Recognition of a GspG C-Terminal Domain Protein by a 65-Residue Minibinder

The target is the type II secretion system protein GspG C-terminal domain-containing protein from Rubritalea.

Target sequence: MLLSLISALFISAKYYKEAADKSSCITQISQFQKAVRTYQNLNSLANGDSISSSDFYGEDKPYRVKVFCPLGGGDYNLLEEIPSSGVAFATCAEYNALNGSKDPSQAHTSANLSGW

Starting binder sequence: SDGLSEEEKLEIALELIKEFFQRMADIAKEIKKENPGASDDVIMNLINREWNILFDEYAEKLAAL

Predicted complex (target, then binder):
Amino acid sequence: MLLSLISALFISAKYYKEAADKSSCITQISQFQKAVRTYQNLNSLANGDSISSSDFYGEDKPYRVKVFCPLGGGDYNLLEEIPSSGVAFATCAEYNALNGSKDPSQAHTSANLSGW
Amino acid sequence: SDGLSEEEKLEIALELIKEFFQRMADIAKEIKKENPGASDDVIMNLINREWNILFDEYAEKLAAL
């Protein structure tokens, strides 16, 4: 009885954390959008101008430290160009392919890209 | 397994949970050391990913009791 309760409480923490992890991932994607827009403005780039996704992370680059979706197994997918208005620069492609294709409500995407 | 009382299994479970948190504290320390100058948000992102990986390992161990 006590063993089952403690184990269930510990394991149930994962289920509560998954909602928070989705929110964190969407926030991270939003932060990448801000980084690419800052880079665009500082370098006077237009939408559609090239940006190397292989050079997005690092010192003196649009985003200093490489980060990941807490629930995903792979890297964020980044565009090779400055995104058009309302288009996300980064997507949680691997998580969304595995989980979002069957249930779109599980996808790690912002519901509102107005102002991006 | 069949040779263990409920009390012995509980003691193992509590020790597993303690070990999980001790290992997470060590992992967090290494992440901070490896990423000097990184913002709190970045550090928490890296810790959070490692937390999920390690949590799954310990959830399996608890389920096996």

Structures and outcomes alike are computed, not measured: the effect of each change is inferred from how a structure prediction model rates the interface.

Trial 1. Binder with isoleucine in place of Trp51 — a stronger predicted hit than the parent sequence, which at this point is the starting binder. Residue 51 lies in the binder's second helix, and both the old and the new side chain rest on the target's Lys17. The differences are mostly among the neighbours. The backbone of binder Asn48 now hydrogen-bonds to Lys17, Asn52 reaches the target's Leu71, and Phe55 gains Lys17 while giving up Ile11. In the first helix, Leu10 loses the target's Leu3. Perhaps the smaller side chain leaves the neighbours more room. Isoleucine is carried forward.

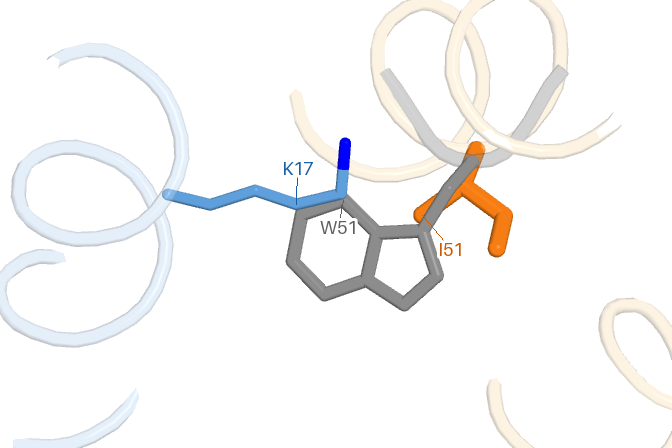
Isoleucine in place of Trp51, with the old side chain in gray, the new one in orange and the target's Lys17 in blue. The close-ups each come from a single predicted structure, whose polar contacts are dashed; the text goes by what most predictions agree on, which may be fewer bonds.

Trial 2. Binding-wise, the variant with glutamine in place of Asp41 and leucine in place of Ala63 is predicted to be improved. The two positions lie near opposite ends of the second helix, and neither original residue has a steady contact with the target. Gln41 now grazes the target's Gln28, while Leu63 settles against its Ile11. A plausible reason is that leucine offers Ile11 a larger nonpolar surface than alanine could. The changes were made together, however, so their shares cannot be separated. Both enter the parent sequence.

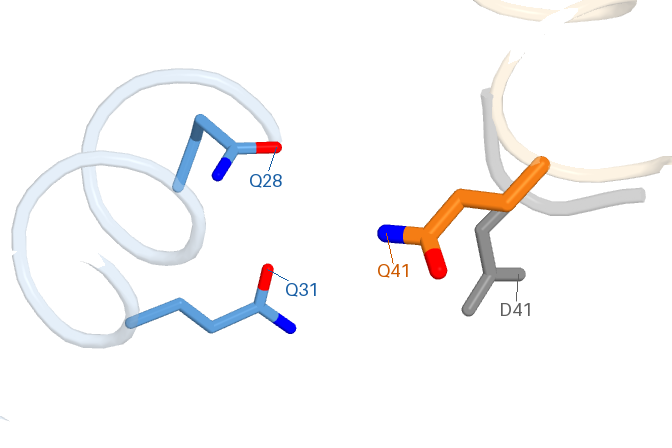
Glutamine in place of Asp41, shown with the target's Gln28 and Gln31.

Trial 3. Flagging glutamate in place of Leu10, tryptophan in place of Phe20 and phenylalanine in place of Arg49 — probably much looser than the parent sequence, by prediction. In the parent, Leu10 and Phe20 of the first helix cover the target's Leu2 and Phe10, and Arg49 of the second helix lies over Phe68 and Pro70. With all three replaced, the model no longer settles on a reliable placement, so no new contacts can be read. A charged glutamate is presumably a poor partner for Leu2, but the trial cannot say which change does the damage. The parent sequence stays as it was.

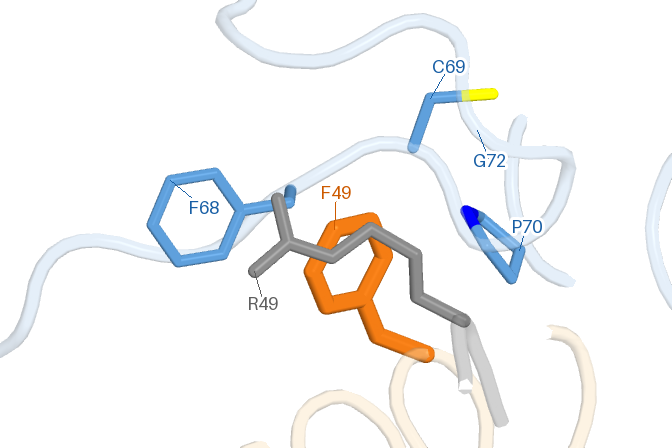
Phenylalanine in place of Arg49, shown with the target's Phe68, Cys69, Pro70 and Gly72.

Trial 4. The short version for glycine in place of Phe20, alanine in place of Val42 and tyrosine in place of Leu65: likely much worse binding, as modelled. Phe20 had rested on the target's Phe10, and Gly20 makes no steady contact. Ala42 grazes Gln28, Tyr63 and Val67, where Val42 had grazed Val65. In the loop at the binder's end, Leu65 had only brushed Leu3, and Tyr65 has no lasting partner. Elsewhere, binder Ala38 gains Val65, and Gln41 and Asn45 hydrogen-bond to Ser24, but Asn45 gives up Val67 and the backbone of Phe68. Glycine has no side chain with which to cover Phe10, which may contribute. The three changes are not separated, and none is kept.

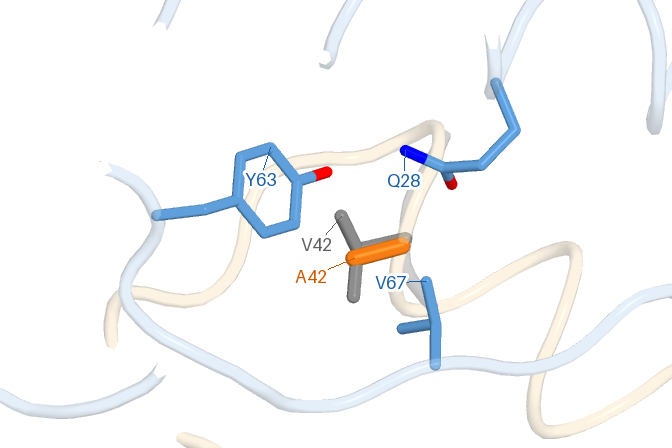
Alanine in place of Val42, with the old binder laid onto the new pose and the target's Gln28, Tyr63 and Val67 drawn.

Trial 5. The variant with isoleucine in place of Phe20 and tryptophan in place of Asn48 was evaluated for its effect on binding to the target, and the predicted call is strongly unfavorable. Before the changes, Phe20 lies on the target's Phe10. Asn48, in the second helix, sits against Pro70, and its backbone hydrogen-bonds to Lys17. Afterwards the complex has no dependable modelled arrangement. Tryptophan is far bulkier than asparagine and may not fit beside Pro70, though the loss of the aromatic ring at position 20 could matter as much. The parent sequence is retained.

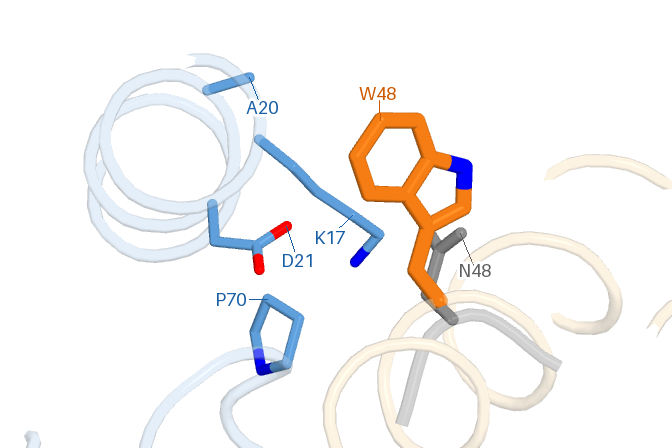
Tryptophan in place of Asn48, shown with the target's Lys17, Ala20, Asp21 and Pro70.

Trial 6. Binder with valine in place of Leu10 and methionine in place of Ala13 — a weaker predicted hit than the parent sequence. Both residues belong to the first helix. Val10 keeps the contact with the target's Leu2 that Leu10 had. Ala13 had merely brushed Leu3, whereas Met13 lies firmly against both Leu3 and Ile6. On contacts alone this looks like a gain, so the contacts do not explain the result, and the pair cannot be divided into a helpful and a harmful half. Neither change is carried forward.

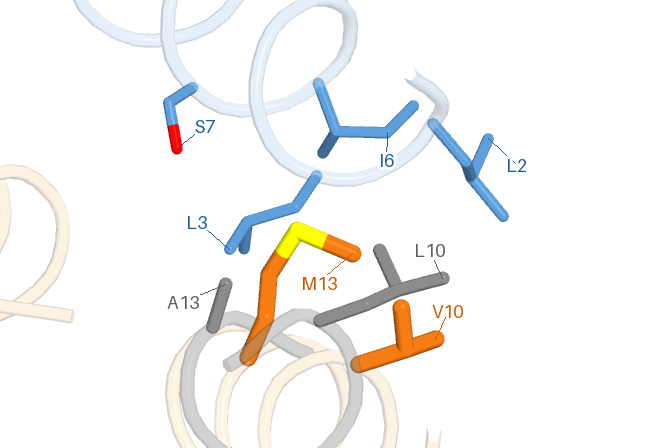
Valine in place of Leu10 and methionine in place of Ala13, shown with the target's Leu2, Leu3, Ile6 and Ser7.

Trial 7. Binding-wise, the variant with tyrosine in place of Ile51 is predicted to be severely impaired. Tyr51 still lies on the target's Lys17, as Ile51 did. Some contacts even appear: the backbone of binder Gly37 hydrogen-bonds to Arg64, Val42 meets Val67, and the Arg49 side chain hydrogen-bonds to the backbone of Gly73. Against these, Asn52 loses Leu71, and Phe55 loses Ala13 and Lys17. The larger aromatic side chain may crowd its neighbours on the second helix. Because this is a single change, the predicted loss belongs to it. Ile51 stays in the parent sequence.

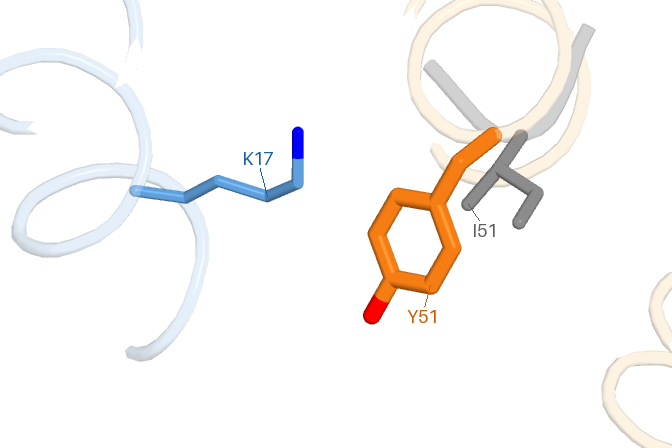
Tyrosine in place of Ile51, shown with the target's Lys17.

Trial 8. Flagging valine in place of Ile17 — probably looser than the parent sequence, by prediction. Residue 17 is in the first helix, where isoleucine only lightly touches the target's Ile6 and Phe10. Valine touches the same two residues just as lightly, so the listed contacts do not account for the difference. Valine is slightly smaller, and a little less nonpolar surface is one possible reason. Ile17 is kept.

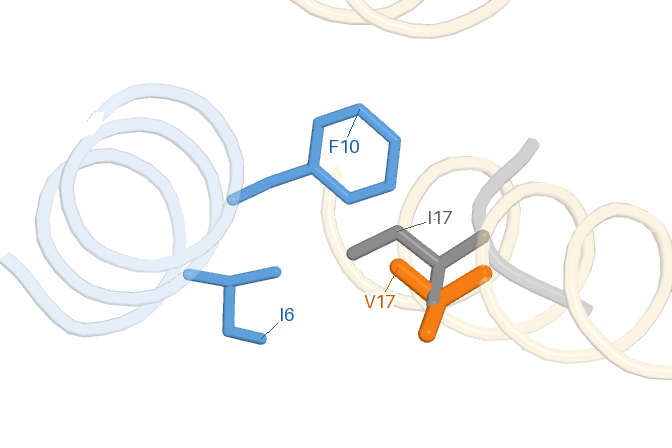
Valine in place of Ile17, shown with the target's Ile6 and Phe10.

Trial 9. The short version for glutamate in place of Phe55: likely worse binding, as modelled. From the second helix, Phe55 reaches four target residues, Phe10, Ala13, Lys14 and Lys17. Glu55 keeps only Lys14. Its negative charge suits a lysine, but it probably cannot replace the broad nonpolar cover that the aromatic ring gives to Phe10 and Ala13. The change stands alone, so the predicted loss can be assigned to it. Phe55 remains in the parent sequence.

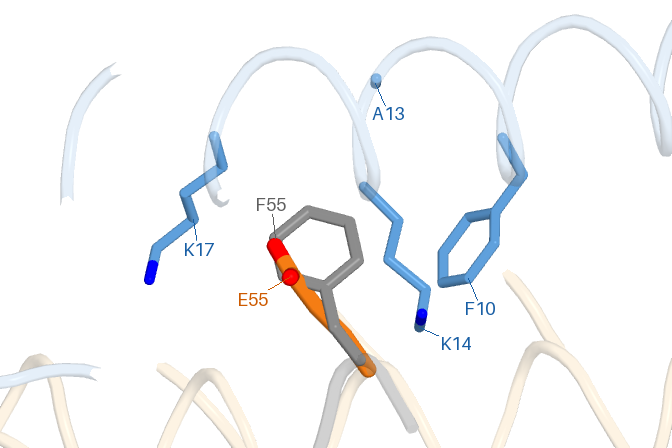
Glutamate in place of Phe55, shown with the target's Phe10, Ala13, Lys14 and Lys17.

Trial 10. Tryptophan in place of Phe20 was evaluated for its effect on binding to the target, and the predicted call is strongly unfavorable. Phe20 of the first helix lies against the target's Phe10, one aromatic residue on another. Tryptophan is aromatic too, yet the model finds no trustworthy placement for the complex. The likeliest reason is size, since tryptophan is the larger side chain. Tested here by itself, the change is enough to spoil the prediction, though that does not clear the other two changes of trial 3. Phe20 stays.

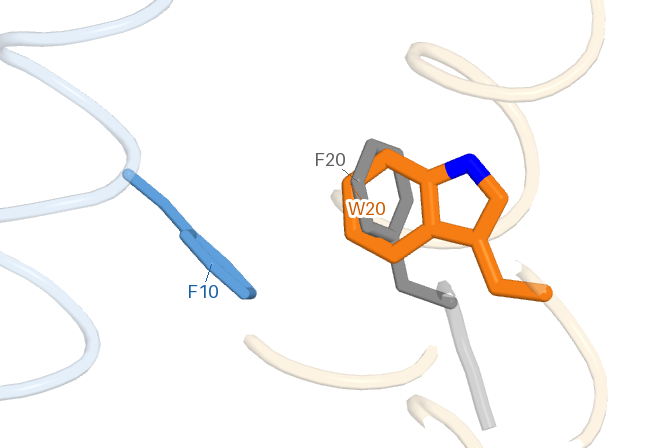
Tryptophan in place of Phe20, shown with the target's Phe10.

Trial 11. Binder with tyrosine in place of Asn52 and aspartate in place of Phe55 — a much weaker predicted hit than the parent sequence. In the second helix, the Asn52 side chain hydrogen-bonds to the target's Lys17 and Asp21 and to the backbone of Pro70, and it also touches Leu71. Phe55 covers Phe10, Ala13, Lys14 and Lys17. With both replaced, the modelled complex has no settled arrangement. Aspartate is small and charged, and so presumably a poor cover for Phe10, but the part played by Tyr52 remains unknown. The parent sequence is unchanged.

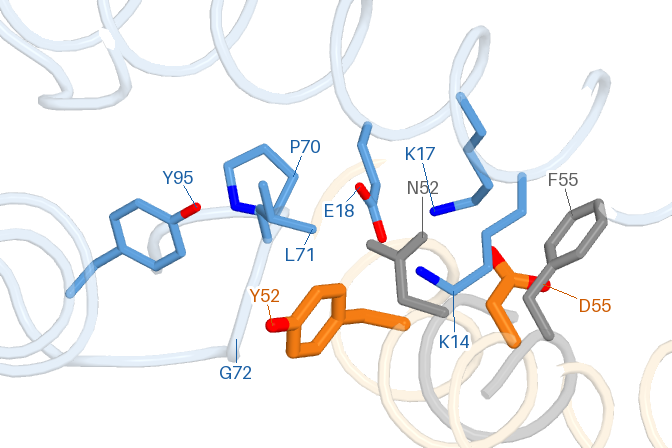
Tyrosine in place of Asn52 and aspartate in place of Phe55, shown with the target's Lys14, Lys17, Glu18, Pro70, Leu71, Gly72 and Tyr95.

Trial 12. Binding-wise, the variant with valine in place of Lys9, tyrosine in place of Ile17 and valine in place of Asn45 is predicted to be impaired. In the first helix, Val9 keeps Lys9's contact with the target's Leu3, and Tyr17 improves on Ile17's light touch, lying against Ile6 and Phe10 and hydrogen-bonding to their backbones. In the second helix, Asn45 gives up Val67 and its hydrogen bond to the backbone of Phe68, and Val45 lies on Phe68 instead. Nearby, Leu46 loses Phe68, and Asn48 exchanges its packing against Pro70 for a hydrogen bond to that residue's backbone. Valine's side chain cannot hydrogen-bond, which may explain part of the result, but the three changes are not separated. None is kept.

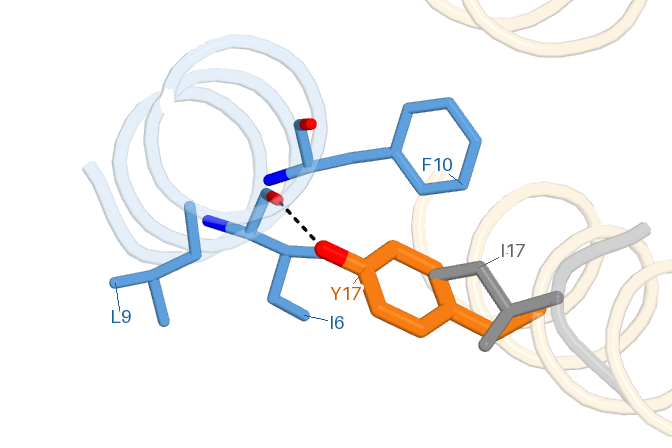
Tyrosine in place of Ile17, shown with the target's Ile6, Leu9 and Phe10.

Trial 13. Flagging aspartate in place of Asn52 — probably looser than the parent sequence, by prediction. Asn52 hydrogen-bonds to both Lys17 and Asp21 of the target and to the backbone of Pro70. Asp52 forms a salt bridge with Lys17 and still touches Leu71, but it places a second negative charge close to Asp21 and loses the bond to Pro70. Nearby, Arg49 gains Gly73 while Asn48 loses Pro70. Repulsion between the two acids is a reasonable explanation. Asn52 stays in the parent sequence.

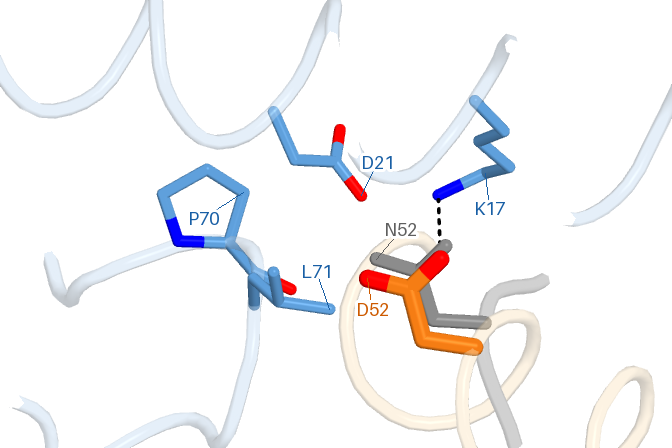
Aspartate in place of Asn52, shown with the target's Lys17, Asp21, Pro70 and Leu71.

Trial 14. The short version for histidine in place of Phe20: likely worse binding, as modelled. His20 still lies on the target's Phe10, as Phe20 does, and no other contact is seen to change. The contact list therefore does not explain the loss. Histidine is more polar than phenylalanine, which may make it a less suitable partner for a nonpolar ring. Phe20 is retained.

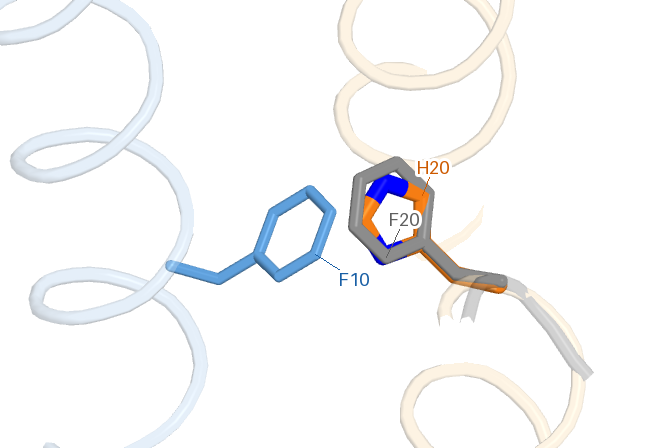
Histidine in place of Phe20, shown with the target's Phe10.

Trial 15. The variant with serine in place of Glu15, alanine in place of Ile27 and glutamate in place of Val42 was evaluated for its effect on binding to the target, and the predicted call is favorable. Positions 15 and 27, in the first helix, have no steady contact before or after. Position 42, in the second helix, is different. Val42 only grazes Val65, whereas Glu42 lies against Tyr63, Arg64, Val65 and Val67, and its side chain hydrogen-bonds to the backbone of Arg64 and Val65. In the loop between the helices, Asn35 and Ala38 also reach Val65, and the backbone of Pro36 hydrogen-bonds to Arg64. Glutamate can form side-chain hydrogen bonds that valine cannot, so it is the likelier contributor, though no trial isolates it. All three changes are carried forward.

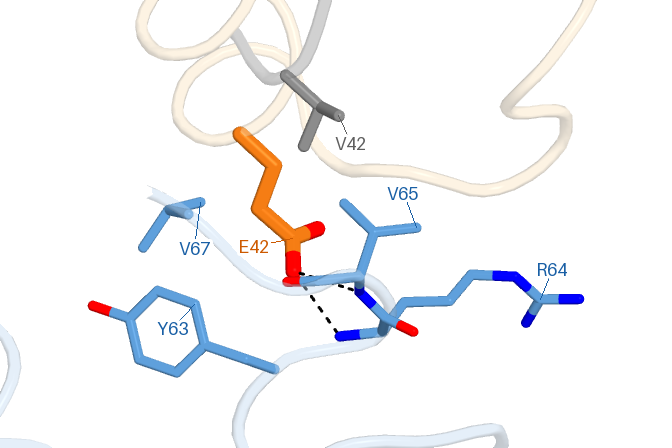
Glutamate in place of Val42, shown with the target's Tyr63, Arg64, Val65 and Val67.

Trial 16. Binder with lysine in place of Leu46 — a weaker predicted hit than the parent sequence. Leu46, in the second helix, lies on the target's Phe68, and Lys46 has no steady contact at all. Gln41 gains Val67, but the loop contacts of Asn35 and Ala38 with Val65 and of the Pro36 backbone with Arg64 disappear. A charged lysine is probably less at home against Phe68 than a nonpolar leucine. Leu46 stays.

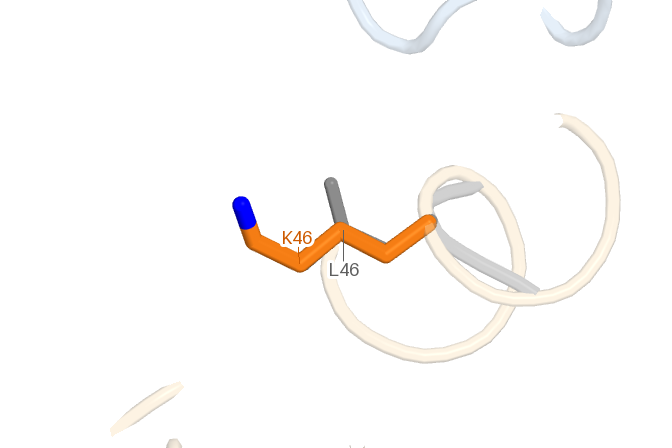
Lysine in place of Leu46, with the old binder laid onto the new pose and no target residue close enough to be drawn.

Trial 17. Binding-wise, the variant with threonine in place of Asn45, phenylalanine in place of Ile51 and glutamine in place of Asp56 is predicted to be severely impaired. All three positions are in the second helix. Asn45 touches the target's Val67 and hydrogen-bonds to the backbone of Phe68, Ile51 lies on Lys17, and Asp56 forms a salt bridge with Lys14 despite having Glu18 close by. After the changes the model gives no firm placement. Glutamine is uncharged and cannot keep the salt bridge, but the blame cannot be divided among the three. The parent sequence stands.

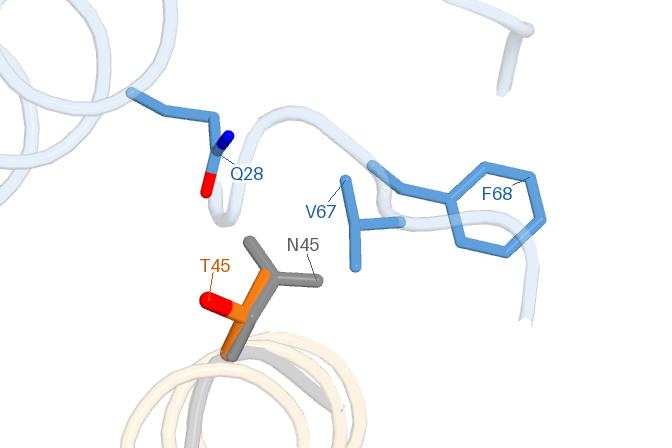
Threonine in place of Asn45, with the variant laid onto the earlier design's pose and the target's Gln28, Val67 and Phe68 drawn.

The best design overall is the one from trial 15. It differs from the starting binder by Ser15, Ala27, Gln41, Glu42, Ile51 and Leu63, and it is predicted to be far better than that start.

Final binder sequence: SDGLSEEEKLEIALSLIKEFFQRMADAAKEIKKENPGASDQEIMNLINREINILFDEYAEKLLAL

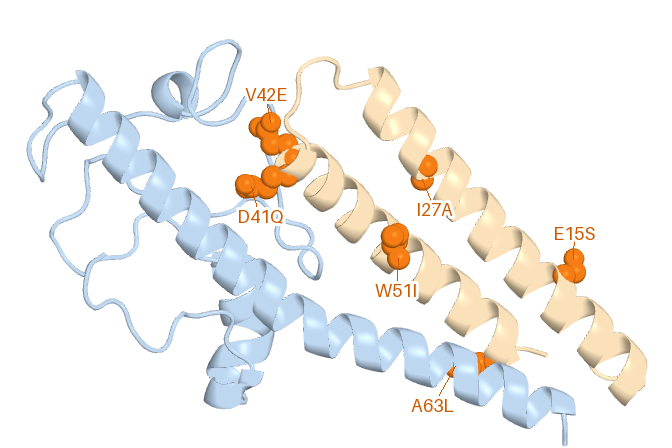
The whole final complex, with the target in pale blue, the binder in pale orange and the side chains that differ from the start as orange spheres.

What this target wants from a binder, as far as the predictions show, is a nonpolar first helix and a second helix that mixes nonpolar and polar side chains. At position 20, facing the target's Phe10, they favor phenylalanine. Tryptophan and histidine each fare worse alone, and glycine and isoleucine appear only in poor combinations. Position 55 also favors phenylalanine, which spans Phe10, Ala13 and the two lysines, and an acid there is best avoided. Position 46 calls for a nonpolar side chain against Phe68, and leucine is preferred to lysine.

Beside Lys17, position 51 favors the compact isoleucine over tryptophan and, more strongly, over tyrosine. Phenylalanine failed there only in company. Position 52 favors asparagine, a neutral side chain that can bond to both Lys17 and Asp21, while aspartate brings an unwelcome charge near Asp21.

Other lessons are less certain because the changes came together. Glutamate at position 42 seems well suited to the backbone around Arg64 and Val65, and leucine at position 63 to Ile11. Asn45, Asn48 and Asp56 are prudent to keep, since every combination replacing one of them is predicted to be worse. Contacts alone are an imperfect guide: methionine at position 13 and tyrosine at position 17 both added contacts in variants that nevertheless lost ground.